# Tuning a Minibinder Against a Pterin-4-alpha-carbinolamine Dehydratase

Target, a putative pterin-4-alpha-carbinolamine dehydratase from Micrococcales (possibly one domain of it): MEPLEIERVEQAVAGTGWEVVDGQLVIRYATGSFVAGVRLVELVAGAAEAANHHPDVTLTYPWVELRLLTHEVDALTSADVDLALELAEVVREHGVEVAS

Starting binder, a 93-residue minibinder: NPAAESRRPAISLFLEGDYAVIRVSVGDESVSKPLPLDDKNYEIRLSLSPGRASIYVADDDGDELFLMLNSEEDDVEEQLADMRRRMEEFASR

Backbone model:
Amino acid sequence: MEPLEIERVEQAVAGTGWEVVDGQLVIRYATGSFVAGVRLVELVAGAAEAANHHPDVTLTYPWVELRLLTHEVDALTSADVDLALELAEVVREHGVEVAS
Amino acid sequence: NPAAESRRPAISLFLEGDYAVIRVSVGDESVSKPLPLDDKNYEIRLSLSPGRASIYVADDDGDELFLMLNSEEDDVEEQLADMRRRMEEFASR
């Protein structure tokens, strides 16, 4: 796994709602309730298991935040970008909005 | 030891009845904490990497639970037992 340049990552995820913050890919989804948040996490876990790569998850009642980093190299890699793009597609298909 | 080397931790968060359940597992062993959904708010943080799982839970009464498992160590069963005890103590009311 090779670290990616931040600008390359930003370009790859442009328009999805993912942003690079402190060297990690970060997105926050407006789930609106704790139950909706748990359901979103279940969906995310399915995609993460299929990719064999997992985001850090923060869940509270109004939103779920996902953070991606390749811990083995302490940097963003293609594994992070690929999963971020997959998650953006899967979550959009389930009608969940990005929070701002 | 192939079993120890192939064991990867997993974290699950799912709905069961009136609870949100957090489960941590390694191989066939697991520990779980049901969190009641009645008008309580939680902040939950989950982190998983190939050899490590960590869980943070805070409720709106200010109680906090932080658990970490390192599956690359030999004492995974002892770590799970400790996590079970700490889960049982969290927000026992």
């Amino acid at each position: 796994m090779e670290p990616l340049e931040i600008e390359r990552v930003e370009q790859a995820v442009a328009g999805t709602g993912w942003e690079v913050v402190d060297g990690q890919l970060v997105i926050r989804y407006a789930t609106g309730s704790f139950v909706a948040g748990v359901r979103l996490v279940e969906l995310v876990a399915g995609a993460a298991e299929a990719a064999n790569h997992h985001p850090d998850v923060t869940l509270t009642y109004p939103w779920v935040e996902l953070r991606l980093l390749t811990h083995e190299v302490d940097a963003l890699t293609s594994a992070d970008v690929d999963l971020a793009l997959e998650l953006a597609e899967v979550v959009r298909e389930h009608g969940v909005e990005v929070a701002s | 030891n192939p079993a120890a080397e192939s064991r990867r931790p997993a974290i699950s968060l799912f709905l069961e009845g009136d609870y949100a359940v957090i489960r941590v597992s390694v191989g066939d062993e697991s520990v779980s904490k049901p969190l009641p959904l009645d008008d309580k708010n939680y902040e939950i943080r989950l982190s998983l990497s190939p050899g490590r799982a960590s869980i943070y839970v805070a409720d709106d009464d200010g109680d906090e639970l932080f658990l970490m498992l390192n599956s690359e160590e030999d004492d995974v069963e002892e770590q799970l037992a400790d996590m079970r005890r700490r889960m049982e103590e969290f927000a026992s009311r």

The site on the target combines three kinds of surface. Helical residues F34, V35, V38, R39, V41, E42 and E49 offer a greasy face edged with charge. A strand, D56 to T60, presents an exposed edge, and the loop residues N52, H54, P55, Y61 and E72 lie around them.

The starting binder met this site mainly with two strands. On strand 1, L13 and L15 lay against the helical residues V38, V41 and R39, while F14 touched E42. On strand 4, Y42 and I44 covered F34, and the backbones of I44 and L46 hydrogen-bonded with L59 and V57. Loop residues R8, L37, N41 and P50 added outer contacts.

All structures and binding effects here were computed with a model, not measured in a laboratory. Each design below was compared with the incumbent, the best design so far, which at first was the starting binder.

## 1. R8F

The first change replaced arginine with phenylalanine at binder position 8, in a loop. R8 made a hydrogen bond to the target's N52.

The change was predicted to impair binding, so the starting binder remained the incumbent. F8 made no lasting contact with the target. The likely reason is that phenylalanine's side chain cannot form the hydrogen bond that arginine offered to polar N52.

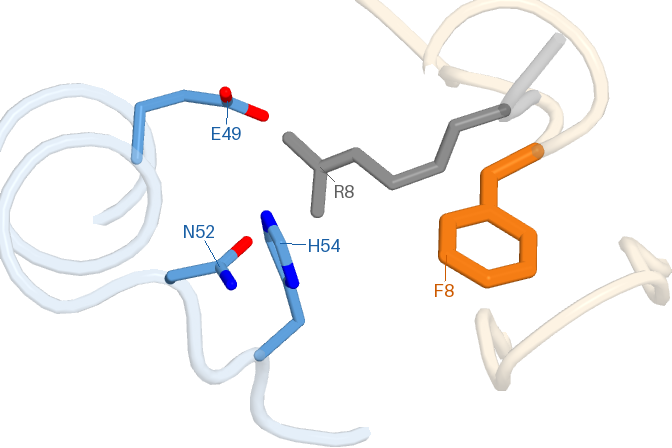
Close-up of R8F near target residues E49, N52 and H54, with the old side chain in gray, the new one in orange and the target's residues in blue. In every panel, a dashed line is a polar contact in that particular model; only those that persist from model to model count as bonds in the text.

## 2. R45M

Position 45 is on binder strand 4, where R45 rested against T58 of the target strand. Here the charged arginine became methionine, which is also long but uncharged.

Predicted binding was essentially unchanged, and the incumbent stayed in place. M45 still touched T58, although N41, elsewhere in the binder, lost its contact with the target's Y61. Contact with T58 probably depends more on a long side chain than on a positive charge.

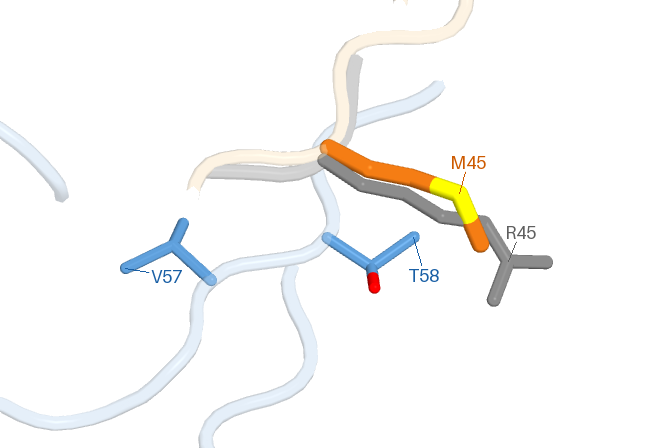
Close-up of R45M beside target residues V57 and T58.

## 3. L46S

Next along strand 4, leucine 46 was changed to serine. L46 met the target through its backbone, which hydrogen-bonded with the backbone of V57; its side chain had no listed contact.

This design was predicted to improve binding and became the incumbent. S46 kept the same backbone hydrogen bond, so the contacts do not account for the gain. One possible reason is that a small polar side chain suits this position better than a greasy one.

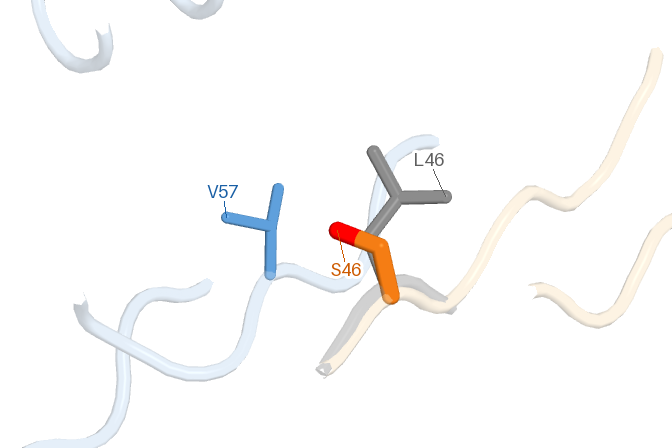
Close-up of L46S beside target residue V57.

## 4. A20G

Alanine 20, on binder strand 2, made only slight contact with F34 and V38 on the target's helical face. The change to glycine removed its single methyl group.

The change was predicted to impair binding severely, and the incumbent, carrying S46, was kept. G20 had no lasting contact with the target. Losing the methyl group may have cost some greasy contact, and glycine's flexibility may also have unsettled the strand.

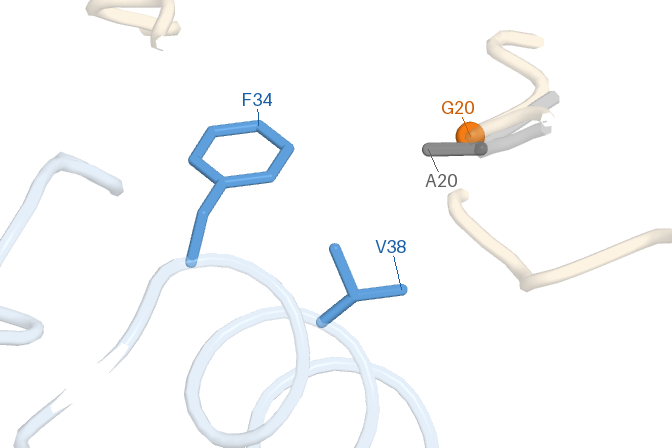
Close-up of A20G near target residues F34 and V38.

## 5. S46K

This design returned to position 46, replacing the incumbent's serine with lysine. S46 contributed the backbone hydrogen bond with V57 and no listed side-chain contact.

It was predicted to improve binding again, and K46 was carried forward. The backbone hydrogen bond remained, and the lysine side chain now also lay against V57. A plausible reason is that lysine's long carbon chain can touch valine while its charged end stays in water.

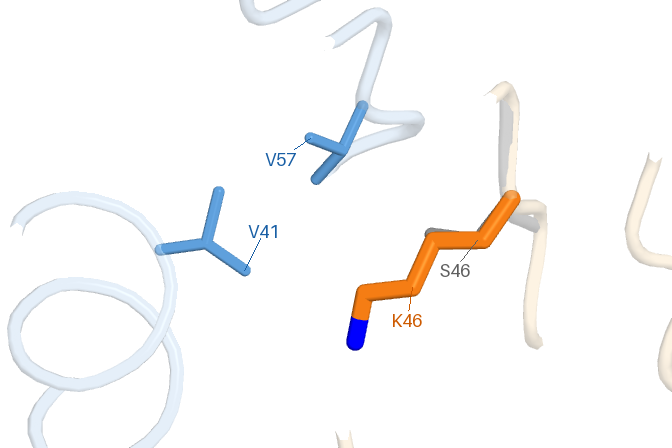
Close-up of S46K near target residues V41 and V57.

## 6. A20D

Position 20 was changed a second time, from alanine to aspartate. In the incumbent, A20 still brushed against F34 and V38, both greasy target residues.

Predicted binding was severely impaired, and the incumbent kept its alanine. The model could not place this variant on the target with confidence, so no new contacts can be described. Putting a negative charge beside phenylalanine and valine, away from water, is a likely cause.

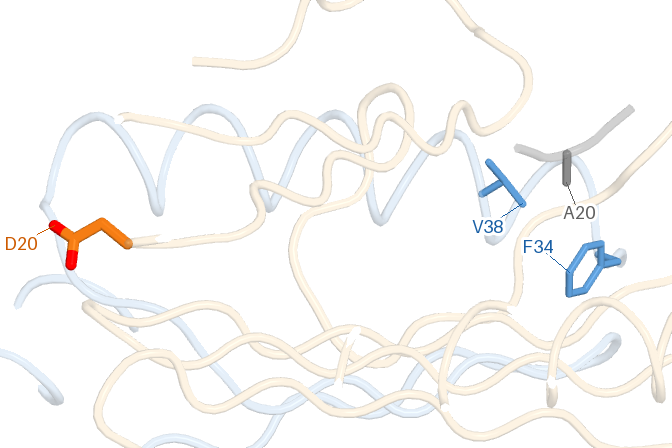
Close-up of A20D laid onto the earlier design's pose, near target residues F34 and V38.

## 7. F14Y

Position 14 lies on strand 1, where F14 sat against E42, an acidic residue on the target's helical face. The change to tyrosine kept the aromatic ring and added a hydroxyl group.

The design was predicted to improve binding and became the incumbent, now with Y14 and K46. Y14 touched the same residue, E42. The added hydroxyl probably suits a charged neighbor better than a purely greasy ring does, although no new hydrogen bond was listed.

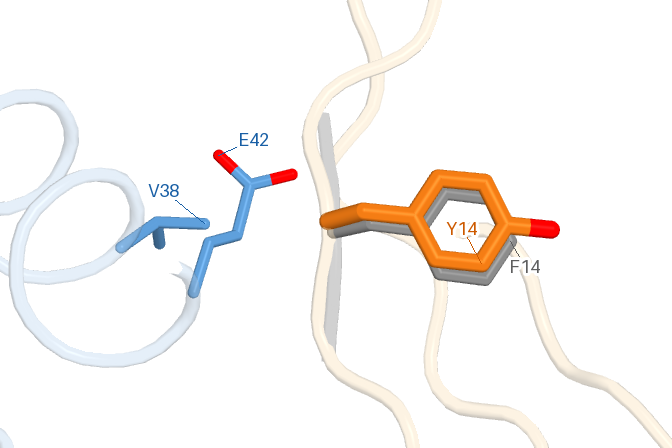
Close-up of F14Y near target residues V38 and E42.

## 8. K46L

With Y14 in place, position 46 was changed from lysine back to the leucine of the starting binder. K46 held V57 through both its backbone hydrogen bond and its side chain.

This was predicted to impair binding severely, so lysine stayed. L46 kept the backbone hydrogen bond but lost the side-chain contact with V57, while the backbone of L15 gained a hydrogen bond to E42. The result supports the inference that this position disfavors a greasy side chain.

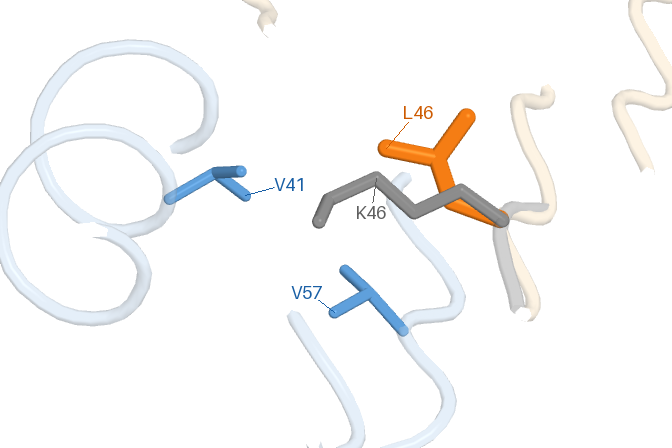
Close-up of K46L near target residues V41 and V57.

## 9. S54A

Serine 54, on binder strand 5, had no lasting contact with the target. The change to alanine removed its hydroxyl group.

Predicted binding was severely impaired, and the incumbent was unchanged. The model found no trustworthy placement for the variant. Contacts cannot explain this, since S54 had none to lose; its hydroxyl may instead matter within the binder itself.

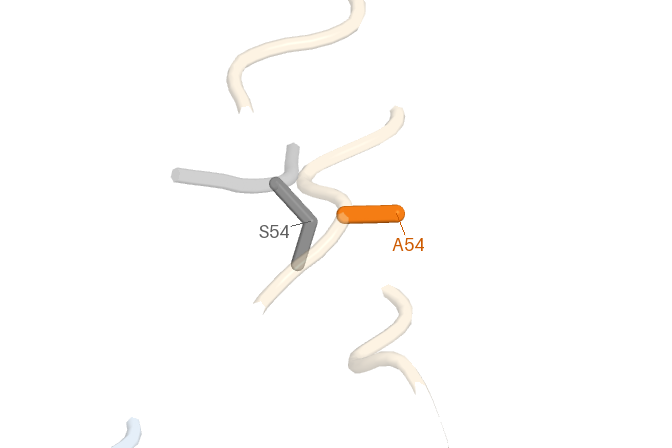
Close-up of S54A laid onto the earlier design's pose, with no target residue near enough to be drawn.

## 10. L13I

L13, on strand 1, nestled against V38 and V41 of the target. Isoleucine has the same number of carbons, but branches closer to the backbone.

The change made no clear difference to predicted binding, and the incumbent was retained. I13 kept its contact with V41 but lost the one with V38, while L15 gained a backbone hydrogen bond to E42. The similar size and greasiness of the two side chains probably explain the small effect.

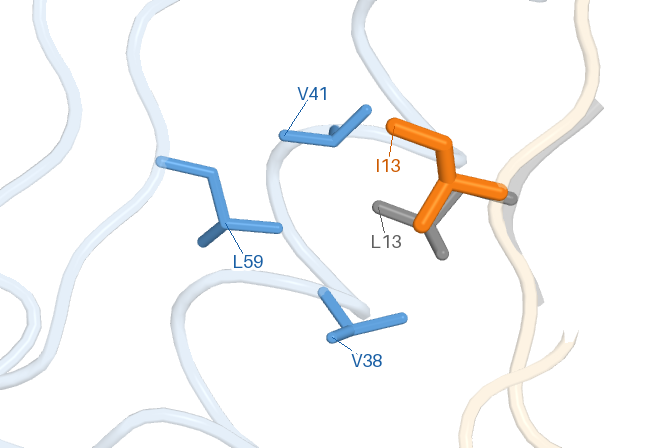
Close-up of L13I near target residues V38, V41 and L59.

## 11. L48Q

At position 48, near the end of strand 4, leucine was changed to glutamine. L48 lay against H54, a loop residue of the target.

The design was predicted to bind about as well as the incumbent, which therefore stayed. Q48 still touched H54. K46 lost its side-chain contact with V57, and L15 gained a backbone hydrogen bond to E42. Histidine is itself polar, which may be why it accepted either a greasy or a polar partner.

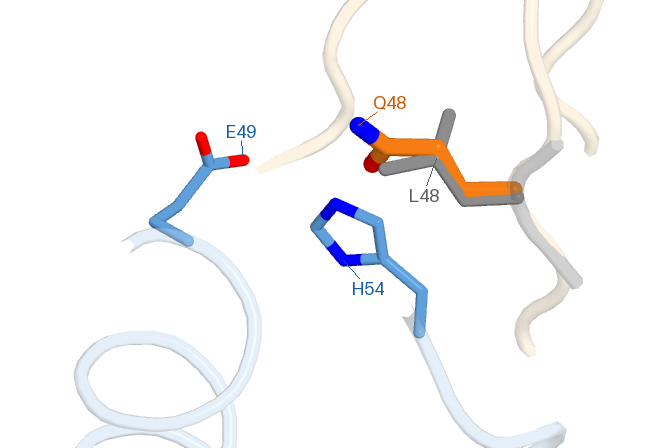
Close-up of L48Q near target residues E49 and H54.

## 12. E16D

Glutamate 16, on strand 1, had no lasting contact with the target. Aspartate carries the same negative charge on a side chain one carbon shorter.

Predicted binding held level, and the incumbent was kept. D16 made no lasting target contact either. With the charge preserved and no contact at stake, a neutral result is unsurprising.

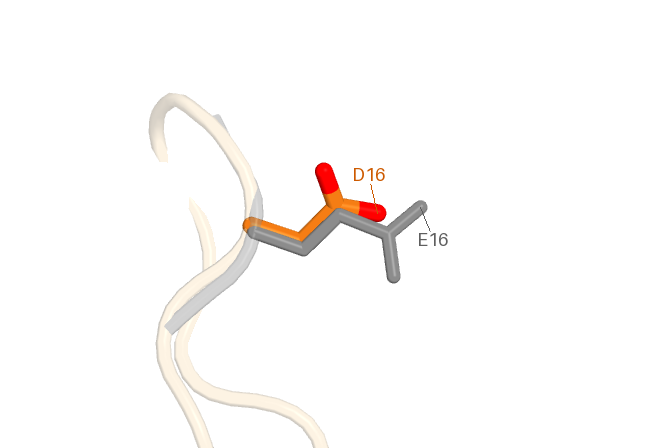
Close-up of E16D, with no target residue near enough to be drawn.

## 13. L15F

L15, on strand 1, rested on V38 and R39 of the target's helical face. Phenylalanine is also greasy, but its ring is bulkier.

The change was predicted to impair binding severely, leaving L15 in the incumbent. The model gave no reliable placement for this variant. The larger ring may simply not have fitted the space that leucine filled.

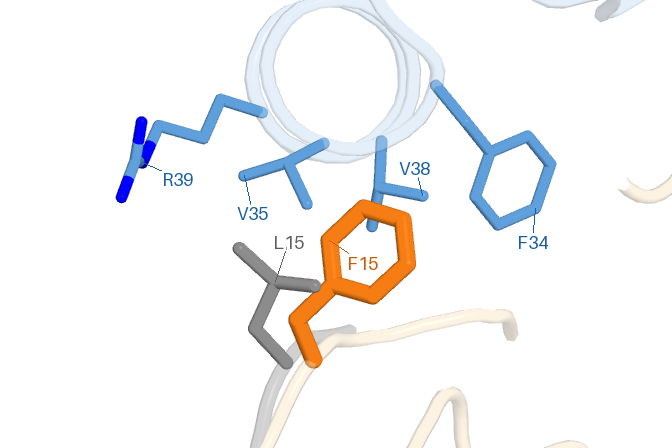
Close-up of L15F laid onto the earlier design's pose, near target residues F34, V35, V38 and R39.

## 14. L13T

Position 13 was changed again, this time from leucine to threonine, which is smaller and carries a hydroxyl group. L13 covered V38 and V41.

A severe loss of binding was predicted, and the incumbent kept leucine. No dependable placement emerged for the variant. Isoleucine had been tolerated here, so the likely problem is threonine's smaller, more polar side chain against two valines.

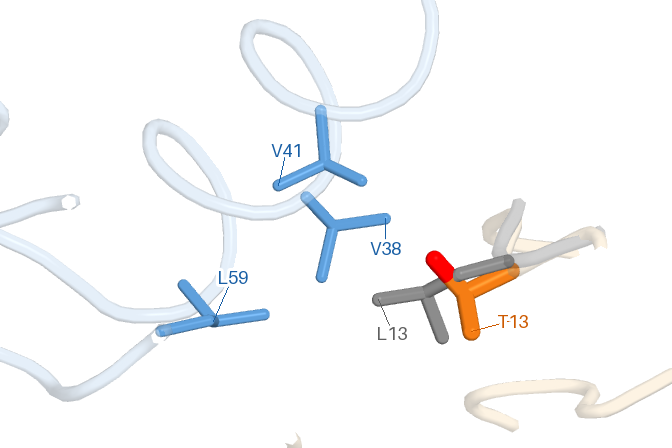
Close-up of L13T laid onto the earlier design's pose, near target residues V38, V41 and L59.

## 15. K46V

Valine, short and greasy, replaced lysine at position 46. K46 contributed its backbone hydrogen bond and its side-chain contact, both with V57.

The change was predicted to impair binding severely, so the incumbent held. V46 kept only the backbone hydrogen bond, while L15 again gained one to E42. As with leucine, a greasy side chain seems poorly suited to this position.

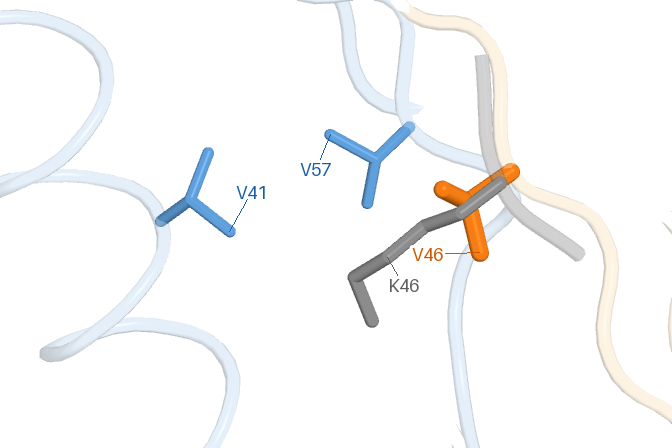
Close-up of K46V near target residues V41 and V57.

## 16. Y42L

Y42, on strand 4, lay against F34 of the target. Leucine kept the position greasy but removed both the aromatic ring and the hydroxyl.

Predicted binding was severely impaired, and tyrosine stayed in the incumbent. The variant had no confident placement on the target. Losing an aromatic partner for F34 is a probable cause.

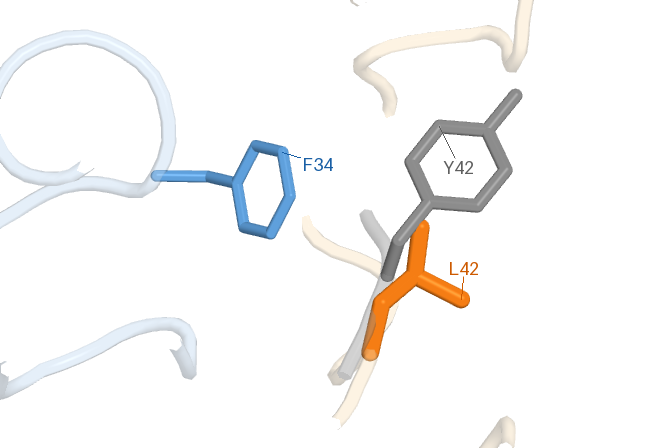
Close-up of Y42L near target residue F34.

## 17. L48P

Position 48 was changed from leucine to proline, whose side chain loops back onto the backbone. L48 touched H54.

This was predicted to impair binding severely, and the incumbent remained. P48 touched H54, P55 and D56, yet S47 lost its hydrogen bond to D56 and K46 its side-chain contact with V57. L15 gained a backbone hydrogen bond to E42. Proline's rigidity probably disturbed the strand, outweighing the added contacts.

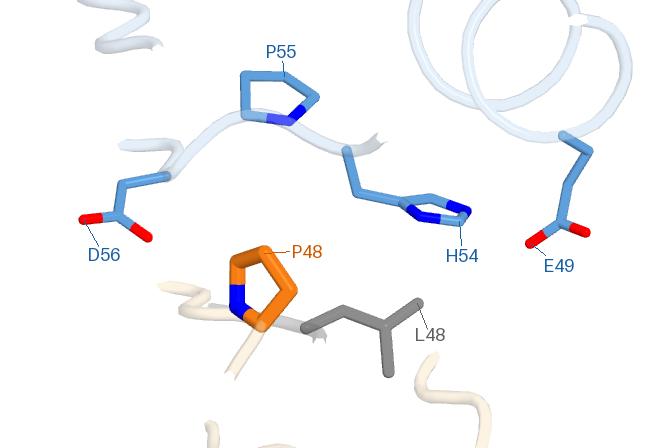
Close-up of L48P near target residues E49, H54, P55 and D56.

## The best design

The best design overall was the one from design 7, which differs from the starting binder by F14Y and L46K. Its binding was predicted to be greatly improved over the start, with a confidently modelled interface.

Best binder: NPAAESRRPAISLYLEGDYAVIRVSVGDESVSKPLPLDDKNYEIRKSLSPGRASIYVADDDGDELFLMLNSEEDDVEEQLADMRRRMEEFASR

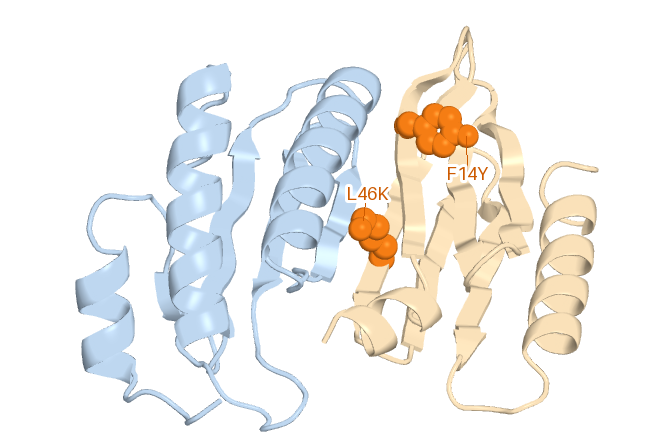
The whole complex, with the target in pale blue, the binder in pale orange and the side chains that differ from the start shown as orange spheres.

## What this target wants from a binder

The predictions favor a greasy core on strand 1. Position 13 needs a large aliphatic side chain against V38 and V41: leucine or isoleucine served, threonine did not. Leucine suits position 15, where phenylalanine failed. Between them, position 14 favors tyrosine over phenylalanine beside E42.

On strand 4, tyrosine at 42 is favored against F34, at least over leucine. Position 46 pairs its backbone with V57 whatever its side chain, but lysine was best, serine intermediate, and leucine and valine poor. Position 45 tolerates arginine or methionine against T58, and position 48 accepts leucine or glutamine near H54, but not proline.

At the edges, arginine at 8 is worth keeping for its hydrogen bond to N52. Alanine at 20 should stay, since both glycine and aspartate were costly near F34 and V38. Serine at 54 also deserves caution, though it touches nothing on the target and the reason is unclear.